The target is a toxin from the PVC group, possibly a single domain of it, with residues written here without a prefix: MNLVLSPAAISDLQAISQHTLQTWGEEQETRYLDAIWQTLEKVRTHPEAFRSRTDLHHGCRSVRSGRHVIFYITTGTSVEVIRILHAAMDFSSHLTPD

The starting antibody Fv has heavy (H:) and light (L:) chains, each numbered sequentially: VH: QVQLVQSGAEVKKPGSSVKVSCKASGGSVSELLISWVRQAPGQGLEWMGWILSAFGLLNYAQKFQGRVIITADESSNTAYMELNSLKSEDTAVYYCAKYPITIGSDGFIEFSFRIDIWGQGTMVTVSS VL: DIVLTQTPLSLPVSLGDQASISCRSSQSASDSSGGRTLHWYLQKPGQSPKLLIYKVSNRASGVPDRFSGSGSGTDFTLKISRVEAEDLGVYFCSQTNSLLKSTFGAGTKLELK

Backbone model:
């Protein structure tokens, strides 16, 4: 399937990158983001494999990568990443469309 | 259509640095997903990293981590790849290339997993 | 990391011959939707690579129908039904992963006998 990132998910990635770089340095930032991108590949290749979260958003599924949770939906030909949120966040308050 | 034009050939000494330029036309460099790939003489292609600077997205191949710096300058519409601490095995043709992406009016980005346009290549020779 | 193994590395032909080039991936190139991430490039002498086939079997714009791609799982094939002089050069298979990292085979040189 195609991979699509929402504007909010792009902002989430930018924030994760900046925080990890400032806190842990370049090597750890690269490894952490690589793990997120590897998880996105699993989602893209097996989009029905992960937990349903229709309690949060219509058609939503989630998967954990490290300290973050990736939220996505599937459309006919694409996986659309909605958000990438820290596991400690209140997910319902952050899954509102822009 | 998008075209990528690279800087000319360079001869460098071991331990020095090289900075190869890749000027874009037919699109803004900041909104292009620019990849860097090299080809040593008589060998295959080796991916080095990519940048999508409008969105602050960047990735380096682990082999080059710490030696490679990939940037883009919107004012000159040019991407750059800088390789530091050069060794003789860094002698290669260096290509900039792009992945197709679609940026929707709503800001969503759809990624394609193939290179569609290549620059002409820049020969970098590292010798003493 | 994905490793792509091409065979043969050199393929001498006469014009008009059928040619067949194999690419084996260390990891599956298929996804759950039946999509494929394996691509083929042609590099003519003195030129940069050019996209030939994408997603296993789709011809890029302007590519003649004598080129066809097939395969699944880890094994993929590029075929040329009748080799023409303009087809000579080095053929690379490629696979791009979730890090947008492009991995390339070592290449197959298609050359005249």
């Amino acid at each position: 399937m195609n991979l699509v990132l929402s504007p909010a998910a792009i902002s989430d990635l930018q924030a994760i990158s900046q925080h990890t770089l400032q806190t842990w340095g370049e090597e750890q930032e690269t490894r952490y983001l690589d793990a997120i991108w590897q998880t996105l590949e699993k989602v893209r290749t097996h989009p029905e494999a992960f937990r349903s979260r229709t309690d949060l958003h219509h058609g939503c599924r989630s998967v954990r990568s490290g300290r973050h949770v990736i939220f996505y939906i599937t459309t006919g030909t694409s996986v659309e990443v909605i958000r990438i949120l820290h596991a400690a966040m209140d997910f319902s308050s952050h899954l509102t469309p822009d | 259509q998008v075209q990528l034009v690279q800087s000319g050939a360079e001869v460098k000494k071991p331990g020095s640095s090289v900075k190869v330029s890749c000027k874009a036309s037919g699109g803004s460099v900041s909104e292009l997903l620019i990849s860097w790939v090299r080809q040593a003489p008589g060998q295959g292609l080796e991916w080095m990293g990519w940048i999508l600077s409008a969105f602050g997205l960047l990735n380096y191949a682990q082999k080059f981590q710490g030696r490679v710096i990939i940037t883009a300058d919107e004012s000159s519409n040019t991407a750059y790849m800088e390789l530091n601490s050069l060794k003789s095995e860094d002698t290669a043709v260096y290509y900039c290339a792009k992945y197709p992406i679609t940026i929707g009016s709503d800001g969503f980005i759809e990624f394609s997993f193939r290179i569609d346009i290549w620059g002409q290549g820049t020969m970098v020779t590292v010798s003493s | 990391d994905i490793v792509l193994t091409q065979t043969p590395l050199s393929l001498p032909v006469s014009l008009g011959d059928q040619a067949s080039i194999s690419c084996r991936s260390s990891q599956s190139a298929s996804d759950s939707s039946g999509g494929r991430t394996l691509h083929w490039y042609l590099q003519k002498p003195g030129q940069s690579p050019k996209l030939l086939i994408y997603k296993v079997s789709n011809r890029a714009s302007g590519v003649p129908d004598r080129f066809s791609g097939s395969g699944s799982g880890t094994d993929f094939t590029l075929k040329i039904s009748r080799v023409e002089a303009e087809d000579l050069g080095v053929y690379f298979c490629s696979q791009t992963n979730s890090l947008l990292k492009s991995t390339f085979g070592a290449g197959t040189k298609l050359e005249l006998k």

All structures and binding outcomes here are computed, and none has been measured.

## Trial 1

Problem: Explain what H:W50T+H:F108Q does to binding relative to the parent, meaning the best design so far.

Solution: It is predicted to impair binding. H:W50 rested against W37, and H:F108 against V4, S6 and P7. Without these rings no reliable pose emerges, though either loss could be responsible.

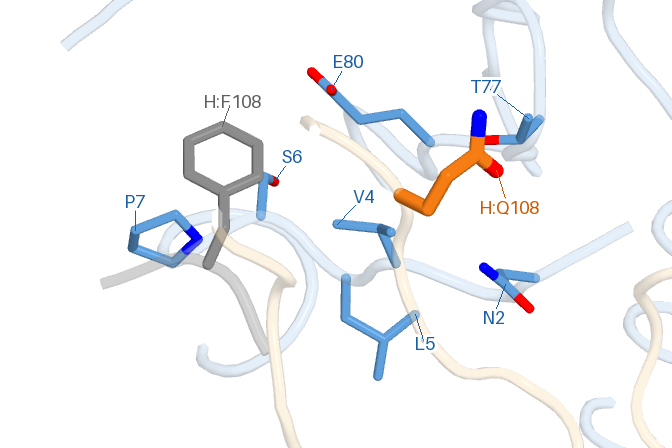
H:F108Q overlaid on the parent's pose near V4, S6 and P7, with the old side chain gray, the new orange and target residues blue. Each close-up shows one of several predicted models, with close polar atoms joined by dashes; the description keeps to bonds found in a majority of the models.

## Trial 2

Problem: Does H:F108H make a better or a worse binder?

Solution: A far better one, by prediction. Histidine preserves the contacts with V4, S6 and P7 and adds a hydrogen bond to E80. A polar ring probably suits this patch bordered by an acid. This variant becomes the parent.

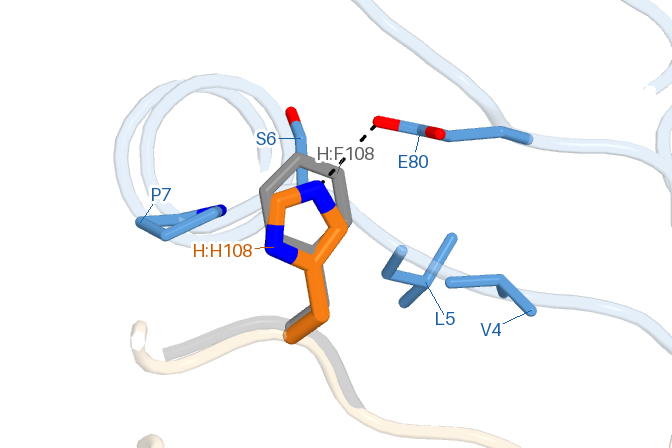
H:F108H beside V4, S6, P7 and E80.

## Trial 3

Problem: How does H:F111L+L:L99Y look for binding?

Solution: Poor; predicted binding deteriorates sharply. H:L111 keeps the backbone hydrogen bond to L3 but loses phenylalanine's packing against L3 and L5. L:Y99 still meets W37 and adds Q38. The lost hydrophobic packing is a plausible cause, though neither substitution is isolated.

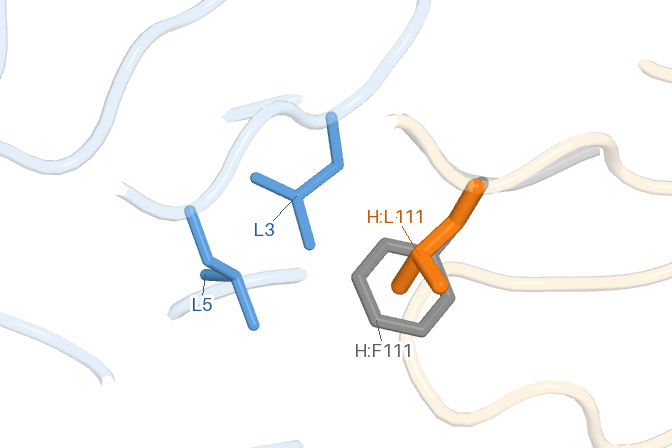
H:F111L beside L3 and L5.

## Trial 4

Problem: What happens to binding when the binder carries H:L57V+H:L58Y?

Solution: Predicted binding falls steeply, and the model cannot place the binder with confidence. H:L57 lay against L13, while H:L58 had no consistent contact. Valine may be too short, or tyrosine may disturb their loop, CDR-H2.

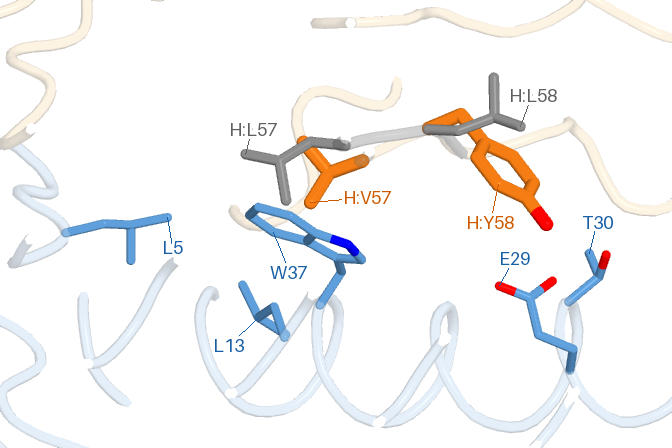
H:L57V+H:L58Y overlaid on the parent's pose near L13, T30 and W37.

## Trial 5

Problem: Good or bad for binding: H:F113I+L:S33M?

Solution: Very bad, the model predicts, with no dependable pose. H:F113 packed against L3 and R44, whereas L:S33 had no stable partner. Isoleucine lacks a flat face to offer arginine, which may matter, but methionine could also contribute.

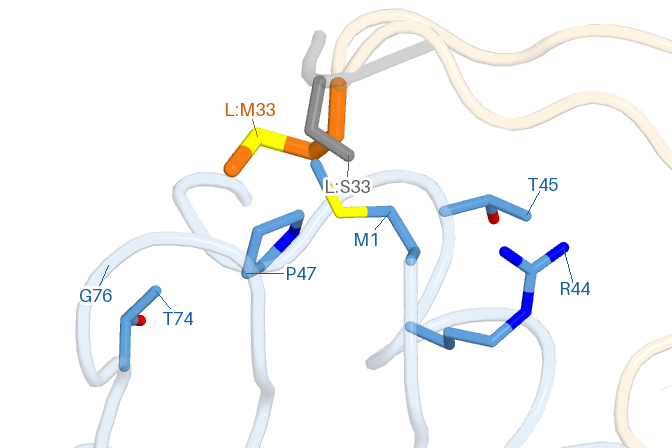
L:S33M near M1, R44 and T45.

## Trial 6

Problem: Does L:T37D+L:T96S bind better or worse than the parent?

Solution: Better; predicted binding improves. Position L:37, previously without a steady contact, now forms a salt bridge with R44. That may outweigh its nearness to the like-charged E41 and the loss of a hydrogen bond between L:S98 and E41. Position L:96 only grazes R44 before and after. Both substitutions are carried forward.

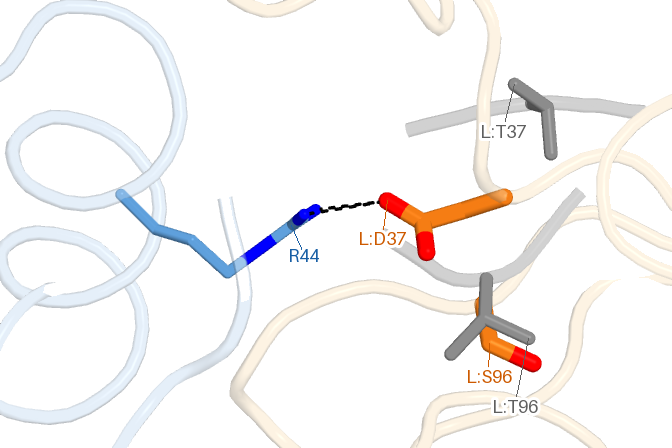
L:T37D+L:T96S beside R44.

## Trial 7

Problem: Explain the effect of H:N59I on binding.

Solution: It weakens predicted binding. Asparagine only brushed D34 and W37, and isoleucine packs against W37. However, L:S32 loses its backbone hydrogen bond to T45, so the local gain may come at a cost elsewhere.

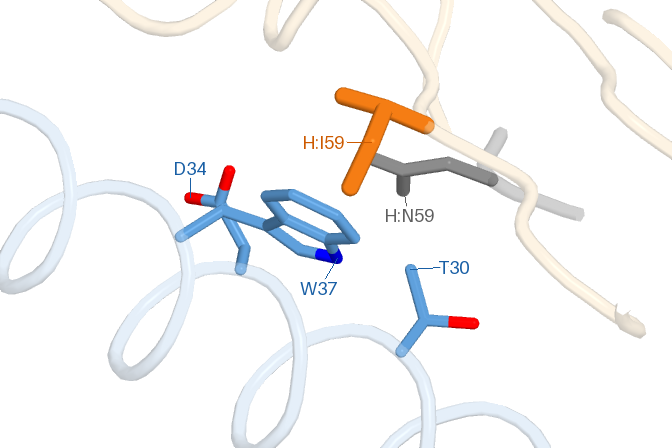
H:N59I near T30, D34 and W37.

## Trial 8

Problem: Is the binder better or worse with H:I109V+L:S98G?

Solution: Better, according to the model. H:V109 retains the backbone hydrogen bond to L5 and the packing against I10. L:G98 gives up serine's hydrogen bonds to W37 and E41 and its packing on L40 and E41. Meanwhile H:L57 gains contact with L13 and W37, and H:N59 with W37. Smaller residues may let CDR-H2 settle closer. The pair joins the parent.

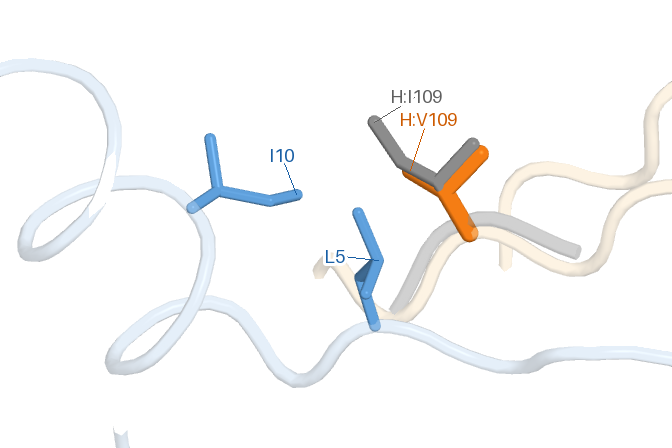
H:I109V beside L5 and I10.

## Trial 9

Problem: What is the outlook for H:F55Y+L:N97R?

Solution: Unfavorable; computed binding declines. H:Y55 keeps the I10 packing and the backbone hydrogen bond to Q14. L:R97 makes a new salt bridge with E41 but approaches the positive R44. L:S96 loses a hydrogen bond to E41, and H:L57 and H:N59 lose packing on L13 and W37, respectively.

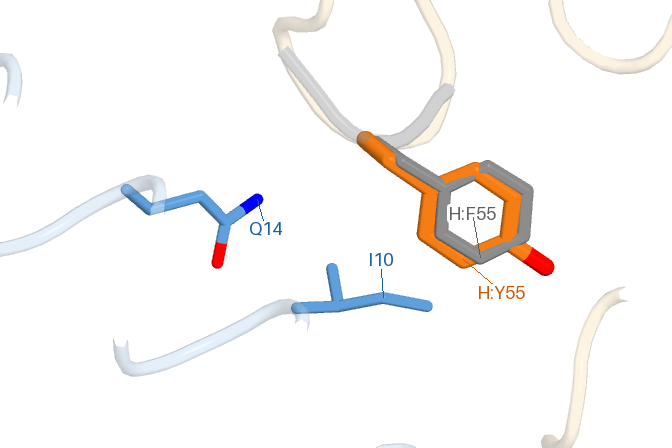
H:F55Y beside I10 and Q14.

## Trial 10

Problem: What becomes of binding with H:G107F+H:F111Q?

Solution: It is expected to drop heavily, and no trustworthy pose remains. H:G107 skimmed L5, P7 and I10, where a ring may not fit. Glutamine also puts a polar group where H:F111 covered the hydrophobic L5. Either could explain the result.

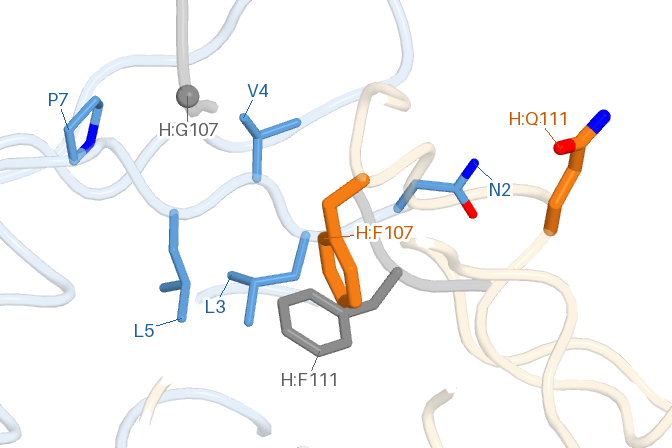
H:G107F+H:F111Q overlaid on the parent's pose near L3, L5 and P7.

## Trial 11

Problem: Is H:F55Y alone good or bad for binding?

Solution: Neither, by prediction, so the parent stays. The I10 and Q14 contacts persist, although H:L57 slips from L13 and L:S33 from M1. The hydroxyl seems tolerated, which points to L:N97R as the liability in trial 9.

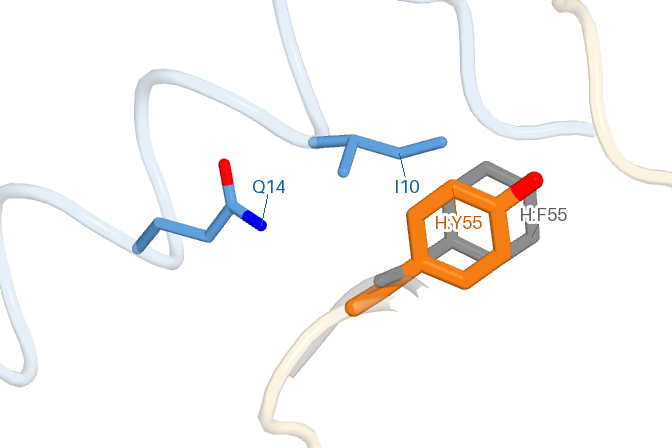
H:F55Y with I10 and Q14.

## Trial 12

Problem: Would H:L57K+H:E110D bind better or worse than the parent?

Solution: Much worse in the model, which finds no convincing pose. Lysine brings charge to where H:L57 met the hydrophobic L13 and W37. Aspartate shortens H:E110, which hydrogen-bonded to N2 and S78. This trial cannot separate the two effects.

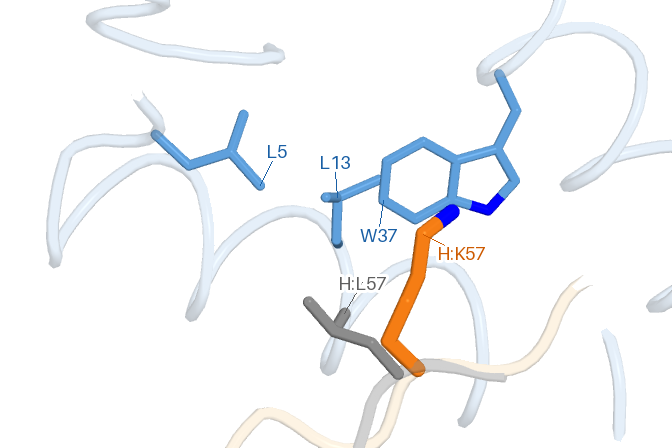
H:L57K overlaid on the parent's pose near L5, L13 and W37.

## Trial 13

Problem: Explain how H:N59F+H:F111W affects binding.

Solution: It severely impairs predicted binding. H:W111 keeps the L3 backbone bond and L5 contact, adding packing on L3 and W37. But position H:59 moves from W37 to D34, H:L57 loses W37, and L:S96 loses its E41 bond. The larger rings may crowd the interface around W37.

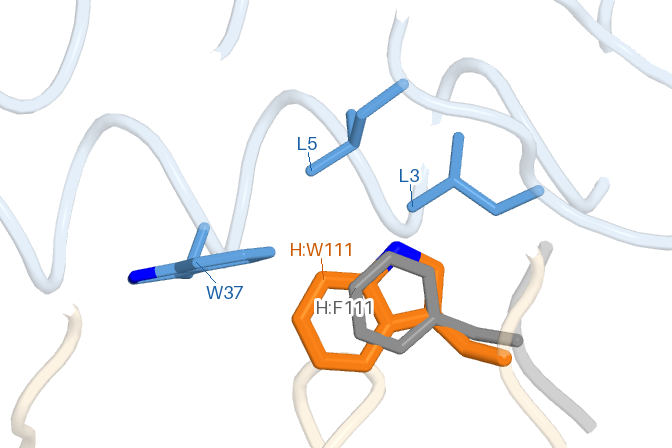
H:F111W beside L3, L5 and W37.

## Trial 14

Problem: Does L:G98K yield a better or a worse binder?

Solution: A worse one, as modelled. Glycine hardly touched E41, while lysine forms a salt bridge with D34 and lies against Q38. The hydrogen bond from L:S96 to E41 disappears, and an exposed salt bridge may be too little compensation.

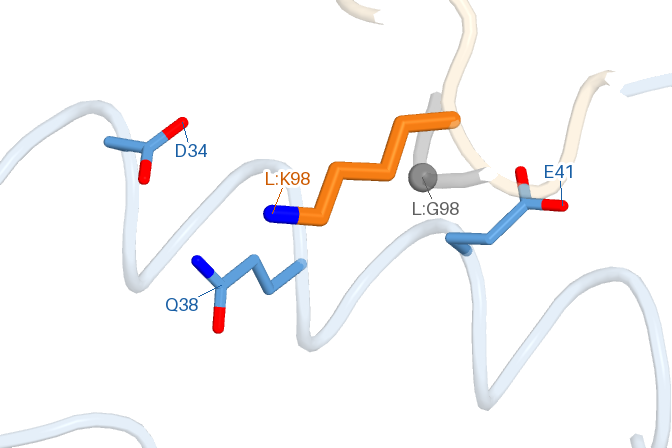
L:G98K near D34, Q38 and E41.

## Trial 15

Problem: How does H:G56D look?

Solution: Unremarkable, with predicted binding about level, and it is not kept. Both residues only graze Q14, so the acid gains no partner. H:N59 loses its W37 contact at little apparent cost.

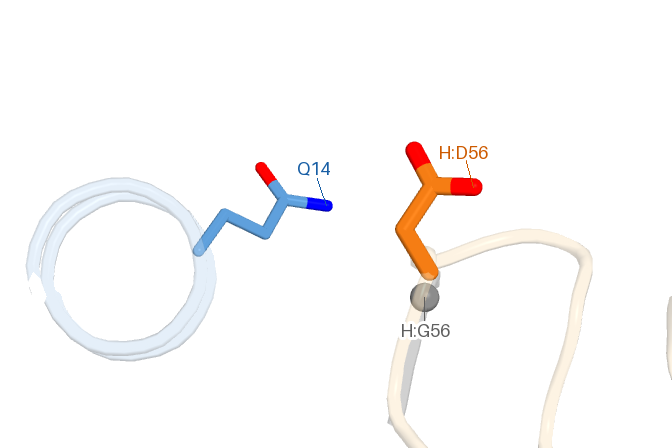
H:G56D beside Q14.

## Trial 16

Problem: What happens to binding with L:S32D?

Solution: It is predicted to stay about the same, so the parent stands. Aspartate keeps the backbone bond to T45, hydrogen-bonds to H46 and packs against H46 and P47. The contacts do not explain why these additions bring no gain.

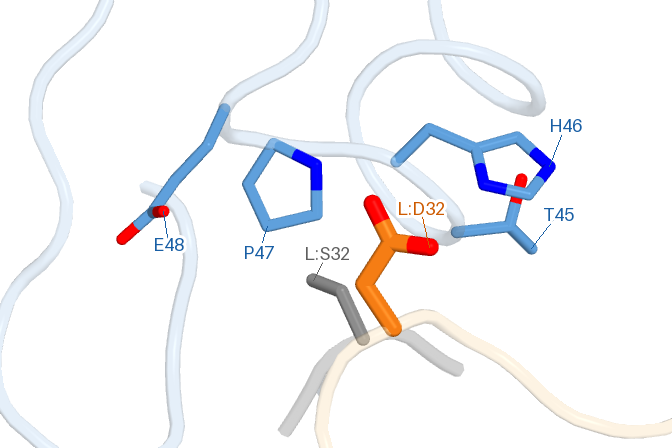
L:S32D beside T45, H46 and P47.

## Trial 17

Problem: Good or bad: H:E110D alone?

Solution: Very bad for predicted binding. Aspartate still touches V4 but loses the hydrogen bonds to N2 and S78. L:D31 also lets go of M1 and T45, and H:N59 of W37. Since charge is unchanged, glutamate's reach probably matters. This substitution could account for trial 12 by itself, leaving the effect of H:L57K unknown.

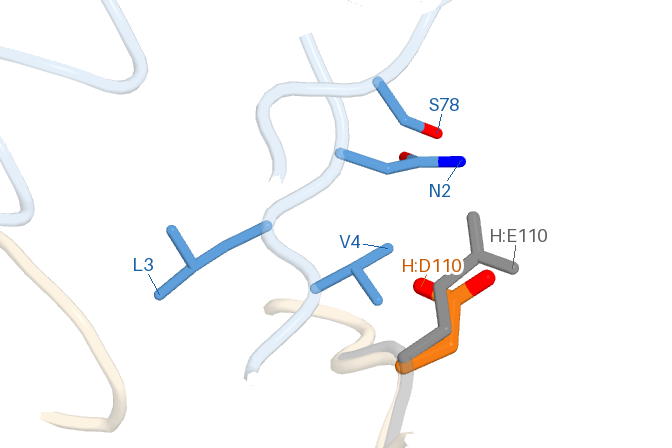
H:E110D near N2, V4 and S78.

## Trial 18

Problem: Does H:F111M+L:L99R bind better or worse than the parent?

Solution: Worse; predicted binding drops. H:M111 holds the L3 backbone bond but leaves L5. L:R99 retains W37, adds E41 and forms a salt bridge with D34, but abandons L3 and L40. The L:S32 bond to T45 and the L:S96 bond to E41 also vanish. Trading hydrophobic contacts for an ion pair may be the cost.

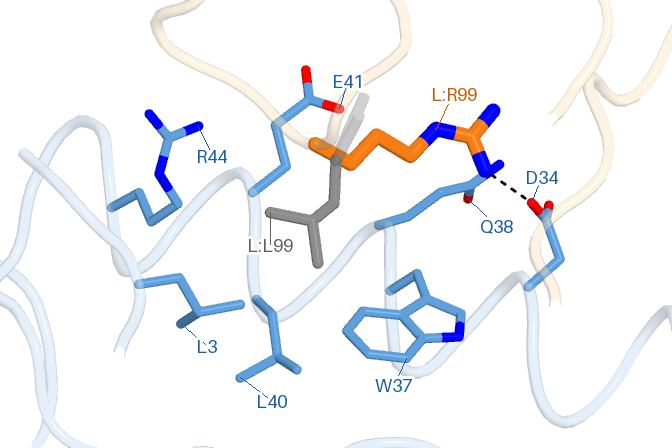
L:L99R near L3, D34, W37, L40 and E41.

## The best design overall

The design from trial 8 carries H:F108H+H:I109V+L:T37D+L:T96S+L:S98G. It has a confidently modelled interface and is predicted to bind far better than the start: VH: QVQLVQSGAEVKKPGSSVKVSCKASGGSVSELLISWVRQAPGQGLEWMGWILSAFGLLNYAQKFQGRVIITADESSNTAYMELNSLKSEDTAVYYCAKYPITIGSDGHVEFSFRIDIWGQGTMVTVSS VL: DIVLTQTPLSLPVSLGDQASISCRSSQSASDSSGGRDLHWYLQKPGQSPKLLIYKVSNRASGVPDRFSGSGSGTDFTLKISRVEAEDLGVYFCSQSNGLLKSTFGAGTKLELK

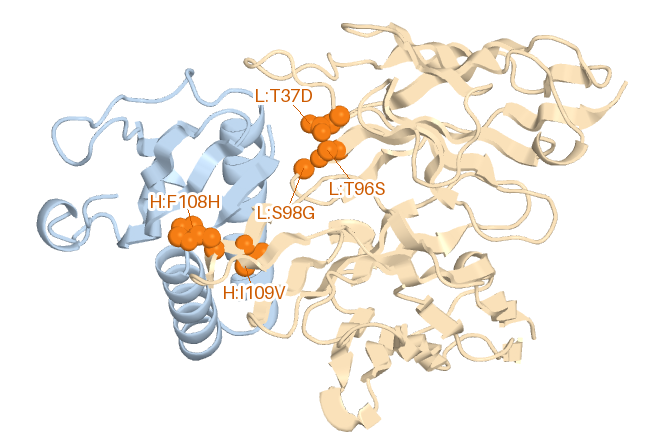
The final complex, with the target pale blue, the binder pale orange and side chains that differ from the start as orange spheres.

## What this target wants

The predictions favor a CDR-H3 that pairs with the target's N-terminal strand, through backbone bonds from H:109 to L5 and H:111 to L3. They favor histidine at H:108 for E80, the only gain traced to a single substitution, and glutamate at H:110 to reach N2 and S78. Phenylalanine appears suited to H:111 and H:113, although replacements were tried only in pairs.

Along the helices, the favored design places hydrophobic side chains against I10, L13, W37 and L40, using H:W50, H:F55 (or tyrosine), H:L57, H:V109 and L:L99. It also offers an acid at L:37 to R44, a serine at L:96 to E41, and glycine at L:98.

The predictions discourage shortening H:E110 and placing bulky hydrophobic residues at H:59. Every variant with a basic residue at L:97, L:98 or L:99 also fared worse, gaining a salt bridge while losing the bond between L:S96 and E41. A new contact is best judged together with whatever it displaces.